Researcher: The target is a glycoside hydrolase family 13 N-terminal domain-containing protein from Desulfosarcina: MKPMVWMAVAGCLLIAGCAAHDYRREGRAVTLILRKPDAHEVVLLTSLDRFSPRPAKNISGAWEVTLPATQPFRYFYRIDGVPFVPDCPLKEKDDFGSENCVFDPQL

The starting design is a 93-residue minibinder: NEEVEYIIEMLEMIAENWIKDKELKKQLLKIVEELKEKAKEGITPSEIKKIKKENKKIFKQLQKYVKENKDGGKFNLGAIFAALEPAALIASQ

How does it sit?

Modeller: Every structure and binding outcome here is computed rather than measured. Binder helix 1 lies against target R78, P83 and their neighbours, helix 3 meets the target's D95/F96 loop, and helix 4 covers target R50, F51 and F76. The binder loop before helix 4 hydrogen-bonds to target V85 and the strand around N100.

Researcher: What does N76H/I80F do, in that loop and helix 4?

Modeller: It is predicted to be deleterious. Binder N76 hydrogen-bonds to target S98, N100 and the E99 backbone, while I80 rests against target F76 and P83. The variant has no reliable placement, perhaps because rings fit these sites poorly.

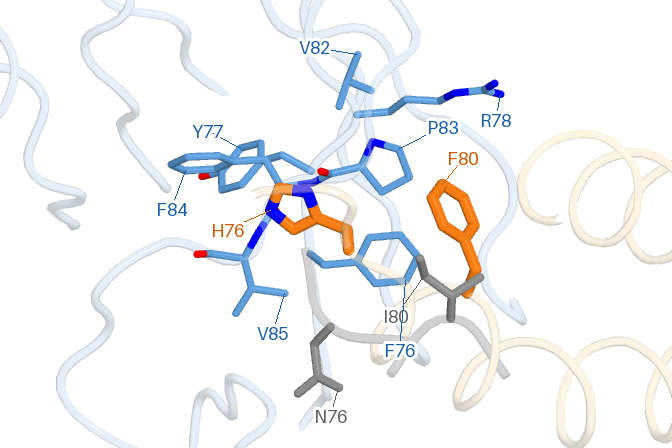
N76H/I80F overlaid on the earlier pose, with old side chains gray, new ones orange and target residues, including F76 and P83, blue. These views use one predicted model apiece and draw its polar contacts as dashes; the text goes by what most predictions agree on, which may be fewer bonds.

Researcher: And K49L, in helix 3?

Modeller: That is predicted to be strongly deleterious, so the starting design stays. Binder K49 has no stable target contact, yet with leucine the binding position becomes uncertain. The contacts do not explain this.

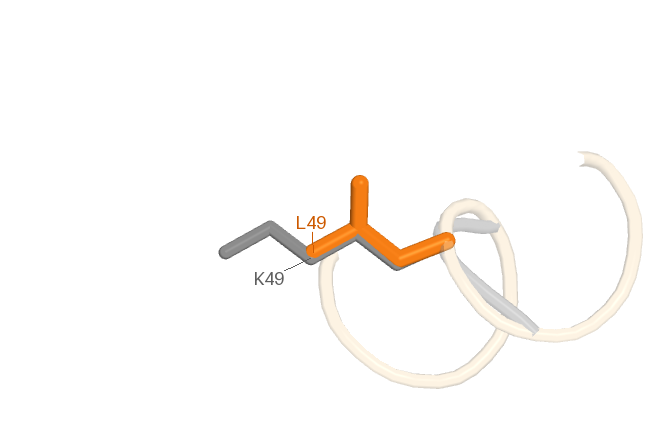
K49L overlaid on the earlier pose, with no target residue close enough to draw.

Researcher: What about A79Q, in helix 4?

Modeller: This step is predicted to be strongly beneficial and becomes the best design so far. Alanine touches target N100 and hydrogen-bonds to it through the binder backbone. Glutamine still touches N100, but also reaches target F76 and hydrogen-bonds to the target's Y75 backbone. Its length and polar tip probably use space that alanine leaves empty. Elsewhere, binder K56 stops touching target D95.

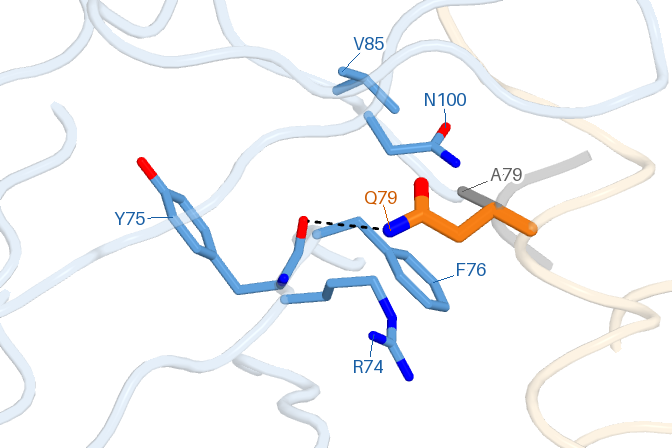
A79Q beside target Y75, F76 and N100.

Researcher: With Q79 carried forward, how does F75M/I90M fare?

Modeller: The pair is predicted to be strongly deleterious. Binder F75, in the loop, lies against target P83, and I90, in helix 4, against target R50. With the methionines, no dependable complex emerges. Aromatic rings often pack well against proline, so losing one may matter, but neither substitution is isolated.

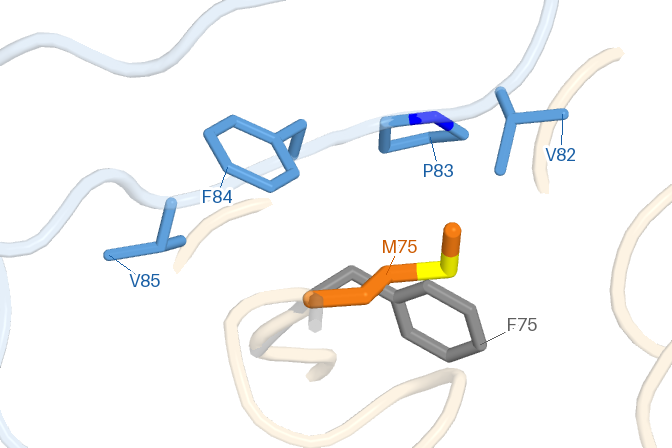
F75M overlaid on the earlier pose, near target V82, P83 and F84.

Researcher: What happens with K74W/Q79Y?

Modeller: It is predicted to be strongly deleterious. Binder loop residue K74 touches target F84 and pairs backbones with target V85, while Q79 sits by target Y75, F76 and N100. The variant cannot be placed reliably. Either bulky ring could crowd this region.

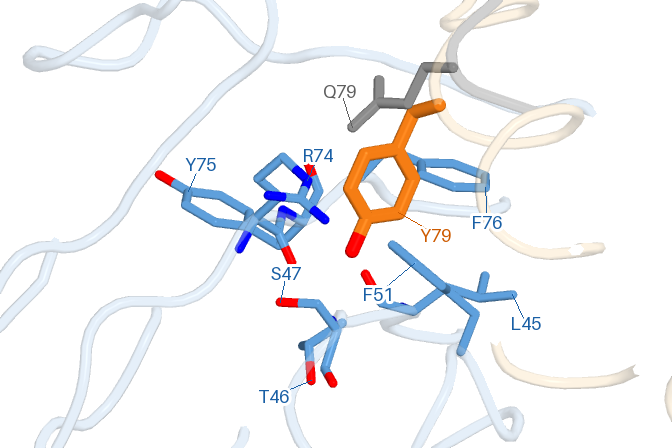
Q79Y overlaid on the earlier pose, near target F51, Y75 and F76.

Researcher: And W18Y/K52R, in helices 1 and 3?

Modeller: Together they are predicted to be beneficial, and both join Q79 in the best design so far. Tyrosine keeps tryptophan's contact with target V82. Arginine keeps lysine's contact with target F96 and adds a salt bridge to target D95, which binder K56 also touches again. Better pairing with that acidic side chain may help, though the credit cannot be divided between the substitutions.

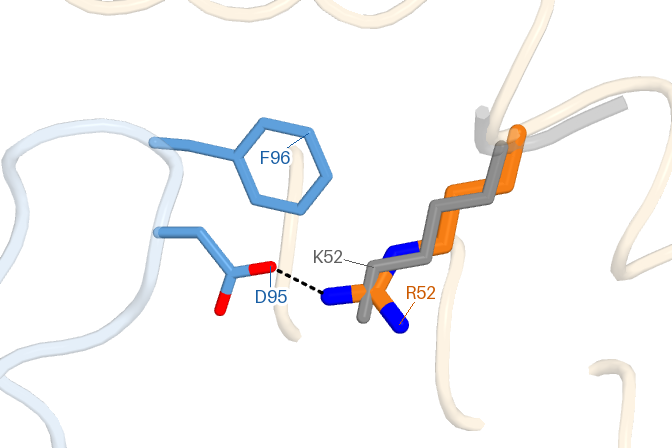
K52R beside target D95 and F96.

Researcher: What does V66L do, in helix 3?

Modeller: This substitution is predicted to be strongly deleterious. Binder V66 makes no lasting target contact, yet the leucine variant lacks a convincing binding position. The interface contacts offer no explanation.

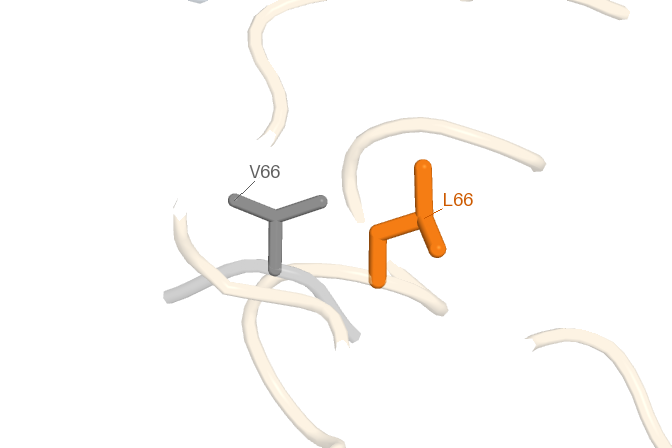
V66L, with no target residue close enough to draw.

Researcher: How does N76H/I80F behave on the current design?

Modeller: Here it is predicted to be strongly deleterious. Binder N76 hydrogen-bonds to target N100 and the E99 backbone, and I80 still lies against target F76 and P83. Placement again becomes uncertain, so the intervening substitutions apparently do not accommodate this pair.

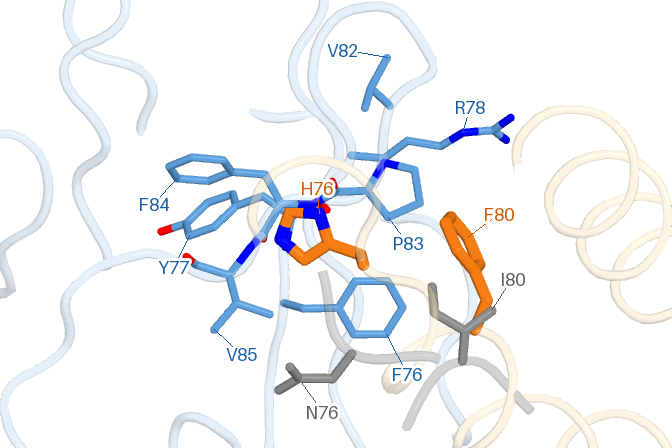
N76H/I80F overlaid on the earlier pose, near target F76, P83 and V85.

Researcher: And N76H alone?

Modeller: By itself, it is predicted to be strongly deleterious. Besides making those hydrogen bonds, asparagine nestles against target V85 and S98. Histidine yields no reliable arrangement, probably because its ring cannot reproduce the small amide's bonding geometry. That could account for the paired result, leaving the effect of I80F unknown.

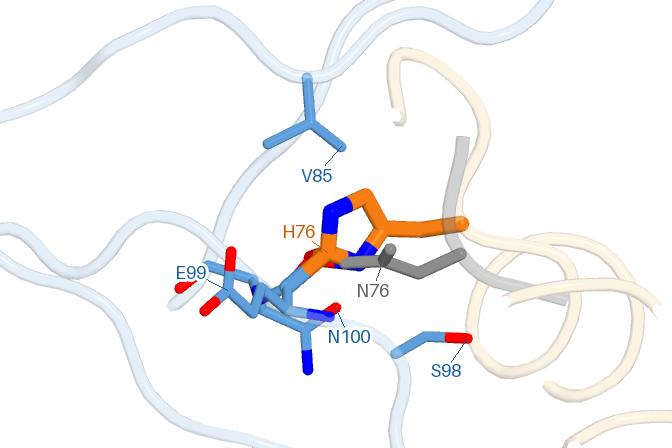
N76H among target V85, S98, E99 and N100.

Researcher: What about R52K/Q79A, which restores the starting residues there?

Modeller: The reversal is predicted to be strongly deleterious. Lysine keeps arginine's salt bridge to target D95 and its contact with F96. Glutamine lies against target F76 and N100, whereas alanine only grazes those and D94. Together with the earlier A79Q step, this points to lost packing at binder position 79.

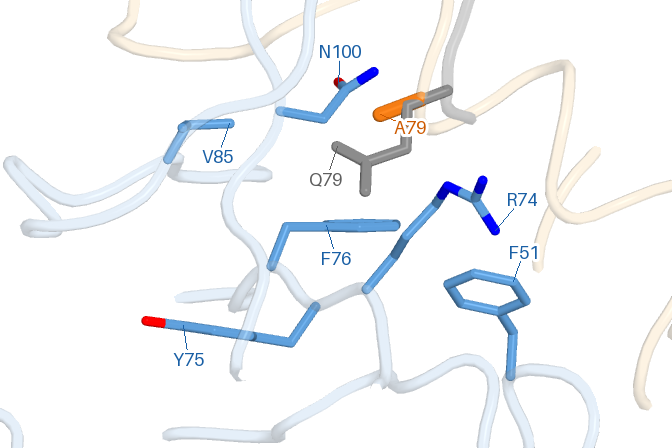
Q79A near target Y75, F76 and N100.

Researcher: How does A83M fare, in helix 4?

Modeller: It is predicted to be strongly deleterious. Binder A83 sits against target F51, and with methionine the complex is poorly defined. The helix probably lies too close to that ring for a long side chain.

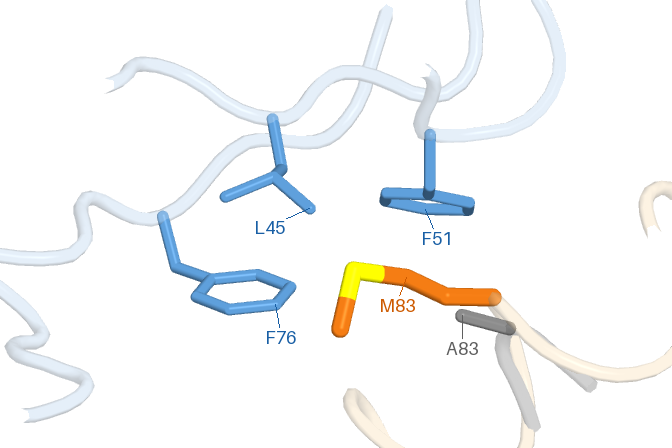
A83M overlaid on the earlier pose, near target L45, F51 and F76.

Researcher: And A87E, a turn further along?

Modeller: That step is predicted to be strongly deleterious. Binder A87 only brushes target R50. Glutamate could in principle pair with that arginine, but the variant has no trustworthy placement, and so faint a contact does not explain the loss.

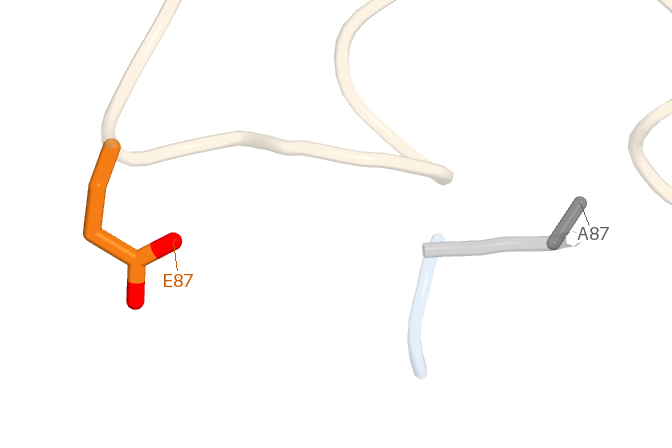
A87E overlaid on the earlier pose, with no target residue close enough to draw.

Researcher: What comes of M13V/Q79M?

Modeller: The combination is predicted to be strongly deleterious. In helix 1, binder M13 skims target G81, V82 and P83; valine no longer reaches P83, though binder I14 now does. Binder M79 keeps glutamine's contacts with target F76 and N100 and adds F51 and R74, so touching more is not enough. The polar amide may matter, but M13V could also be responsible.

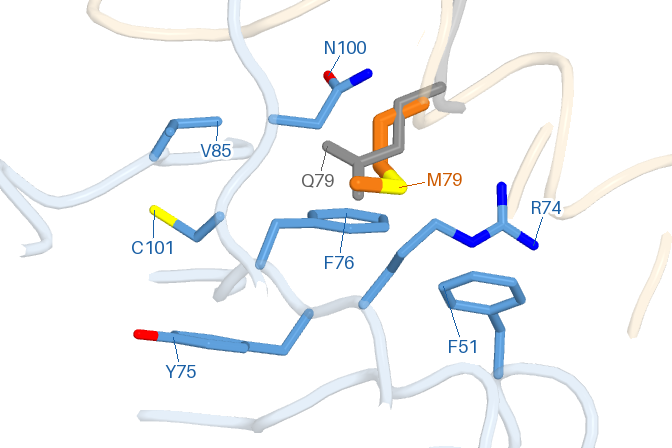
Q79M among target F51, R74, F76 and N100.

Researcher: And K56R/K60N, in helix 3?

Modeller: These are predicted to be deleterious. Binder K56 forms a salt bridge with target D95 and lies against D95 and F96, whereas arginine holds no steady contact. Binder K60 also rests on F96, which the shorter asparagine scarcely reaches. Elsewhere, binder E3 gains contact with target S52, but binder Q63 and N76 lose their packing against target S98 and V85, respectively. Lysine's flexible hydrocarbon stem and charged tip seem to suit this aromatic, acidic loop.

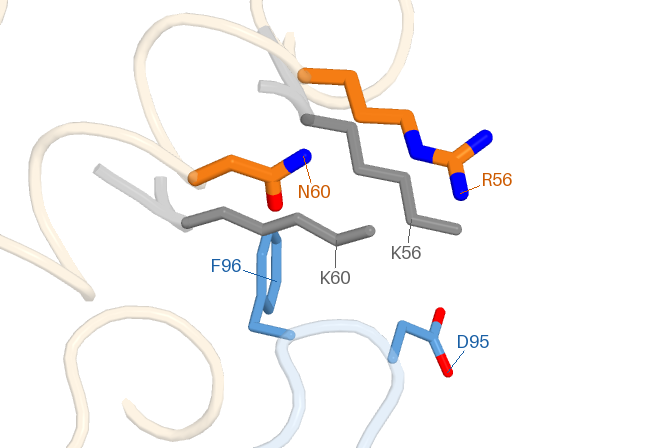
K56R/K60N beside target D95 and F96.

Researcher: What does Y6F/E9W do, in helix 1?

Modeller: It is predicted to be strongly deleterious. Binder Y6 touches target L45, P53 and R78 and hydrogen-bonds to R78, with which binder E9 forms a salt bridge. The variant's position is uncertain. Removing both hydroxyl and carboxylate plausibly deprives that arginine of polar partners, though tryptophan's bulk may contribute.

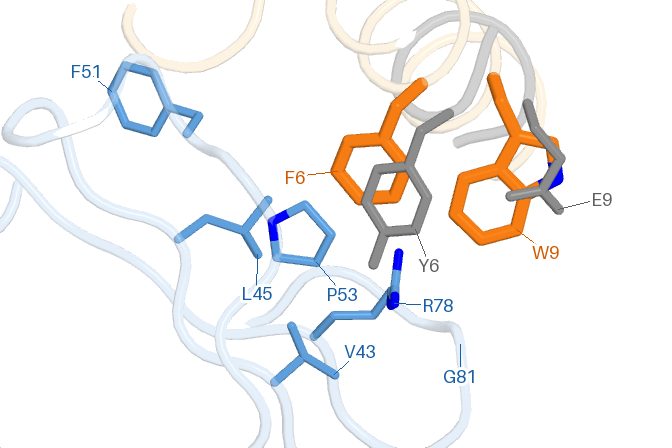
Y6F/E9W near target L45, P53 and R78.

Researcher: And P86K, in helix 4?

Modeller: This is predicted to be strongly deleterious. Binder P86 fits against target R50 and F51, while lysine gives no dependable complex. A long, positive side chain may crowd the site or repel R50.

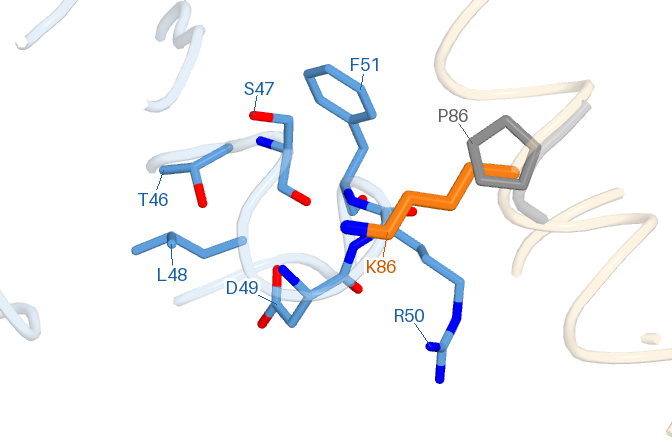
P86K overlaid on the earlier pose, near target D49, R50 and F51.

Researcher: Which design is best overall?

Modeller: The one carrying W18Y/K52R/A79Q: NEEVEYIIEMLEMIAENYIKDKELKKQLLKIVEELKEKAKEGITPSEIKKIRKENKKIFKQLQKYVKENKDGGKFNLGQIFAALEPAALIASQ

Relative to the start, these substitutions together are predicted to be strongly beneficial, and the interface is modelled with confidence.

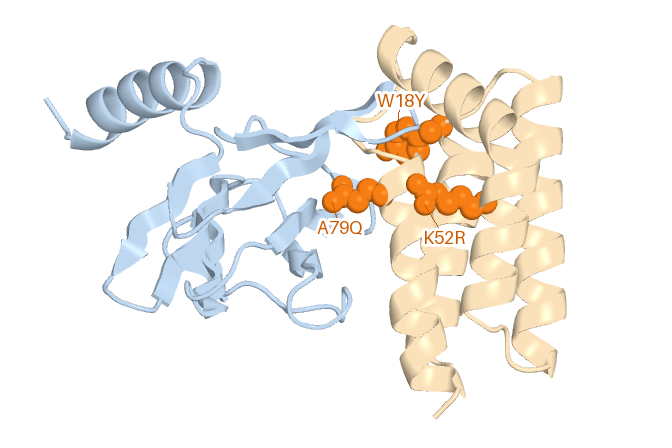
The final complex, with the target pale blue, the binder pale orange and the W18Y/K52R/A79Q side chains as orange spheres.

Researcher: What does this target want from a binder?

Modeller: The predictions favor amides near target N100: a compact asparagine at binder position 76 for hydrogen bonding, and a glutamine at 79 that reaches target F76. That glutamine's hydrogen bond to target Y75 is absent from the final design, but its packing persists.

Around these, the favored design sets binder M10, F75 and I80 on the hydrophobic patch at target F76 and P83, and Y18 on target V82. It offers target R78 a tyrosine and an acid at binder positions 6 and 9, and meets target D95 and F96 with long, basic side chains at binder 52, 56 and 60. Support for these comes from contacts and paired substitutions, so it is less direct.

Near target R50 and F51, the predictions favor compact residues at binder 83, 86 and 87. They argue against long or charged replacements there, histidine at 76, and alanine at 79, with tyrosine and methionine at 79 disfavored only as parts of pairs. They also favor keeping binder K49 and V66 over leucine, even though neither steadily touches the target.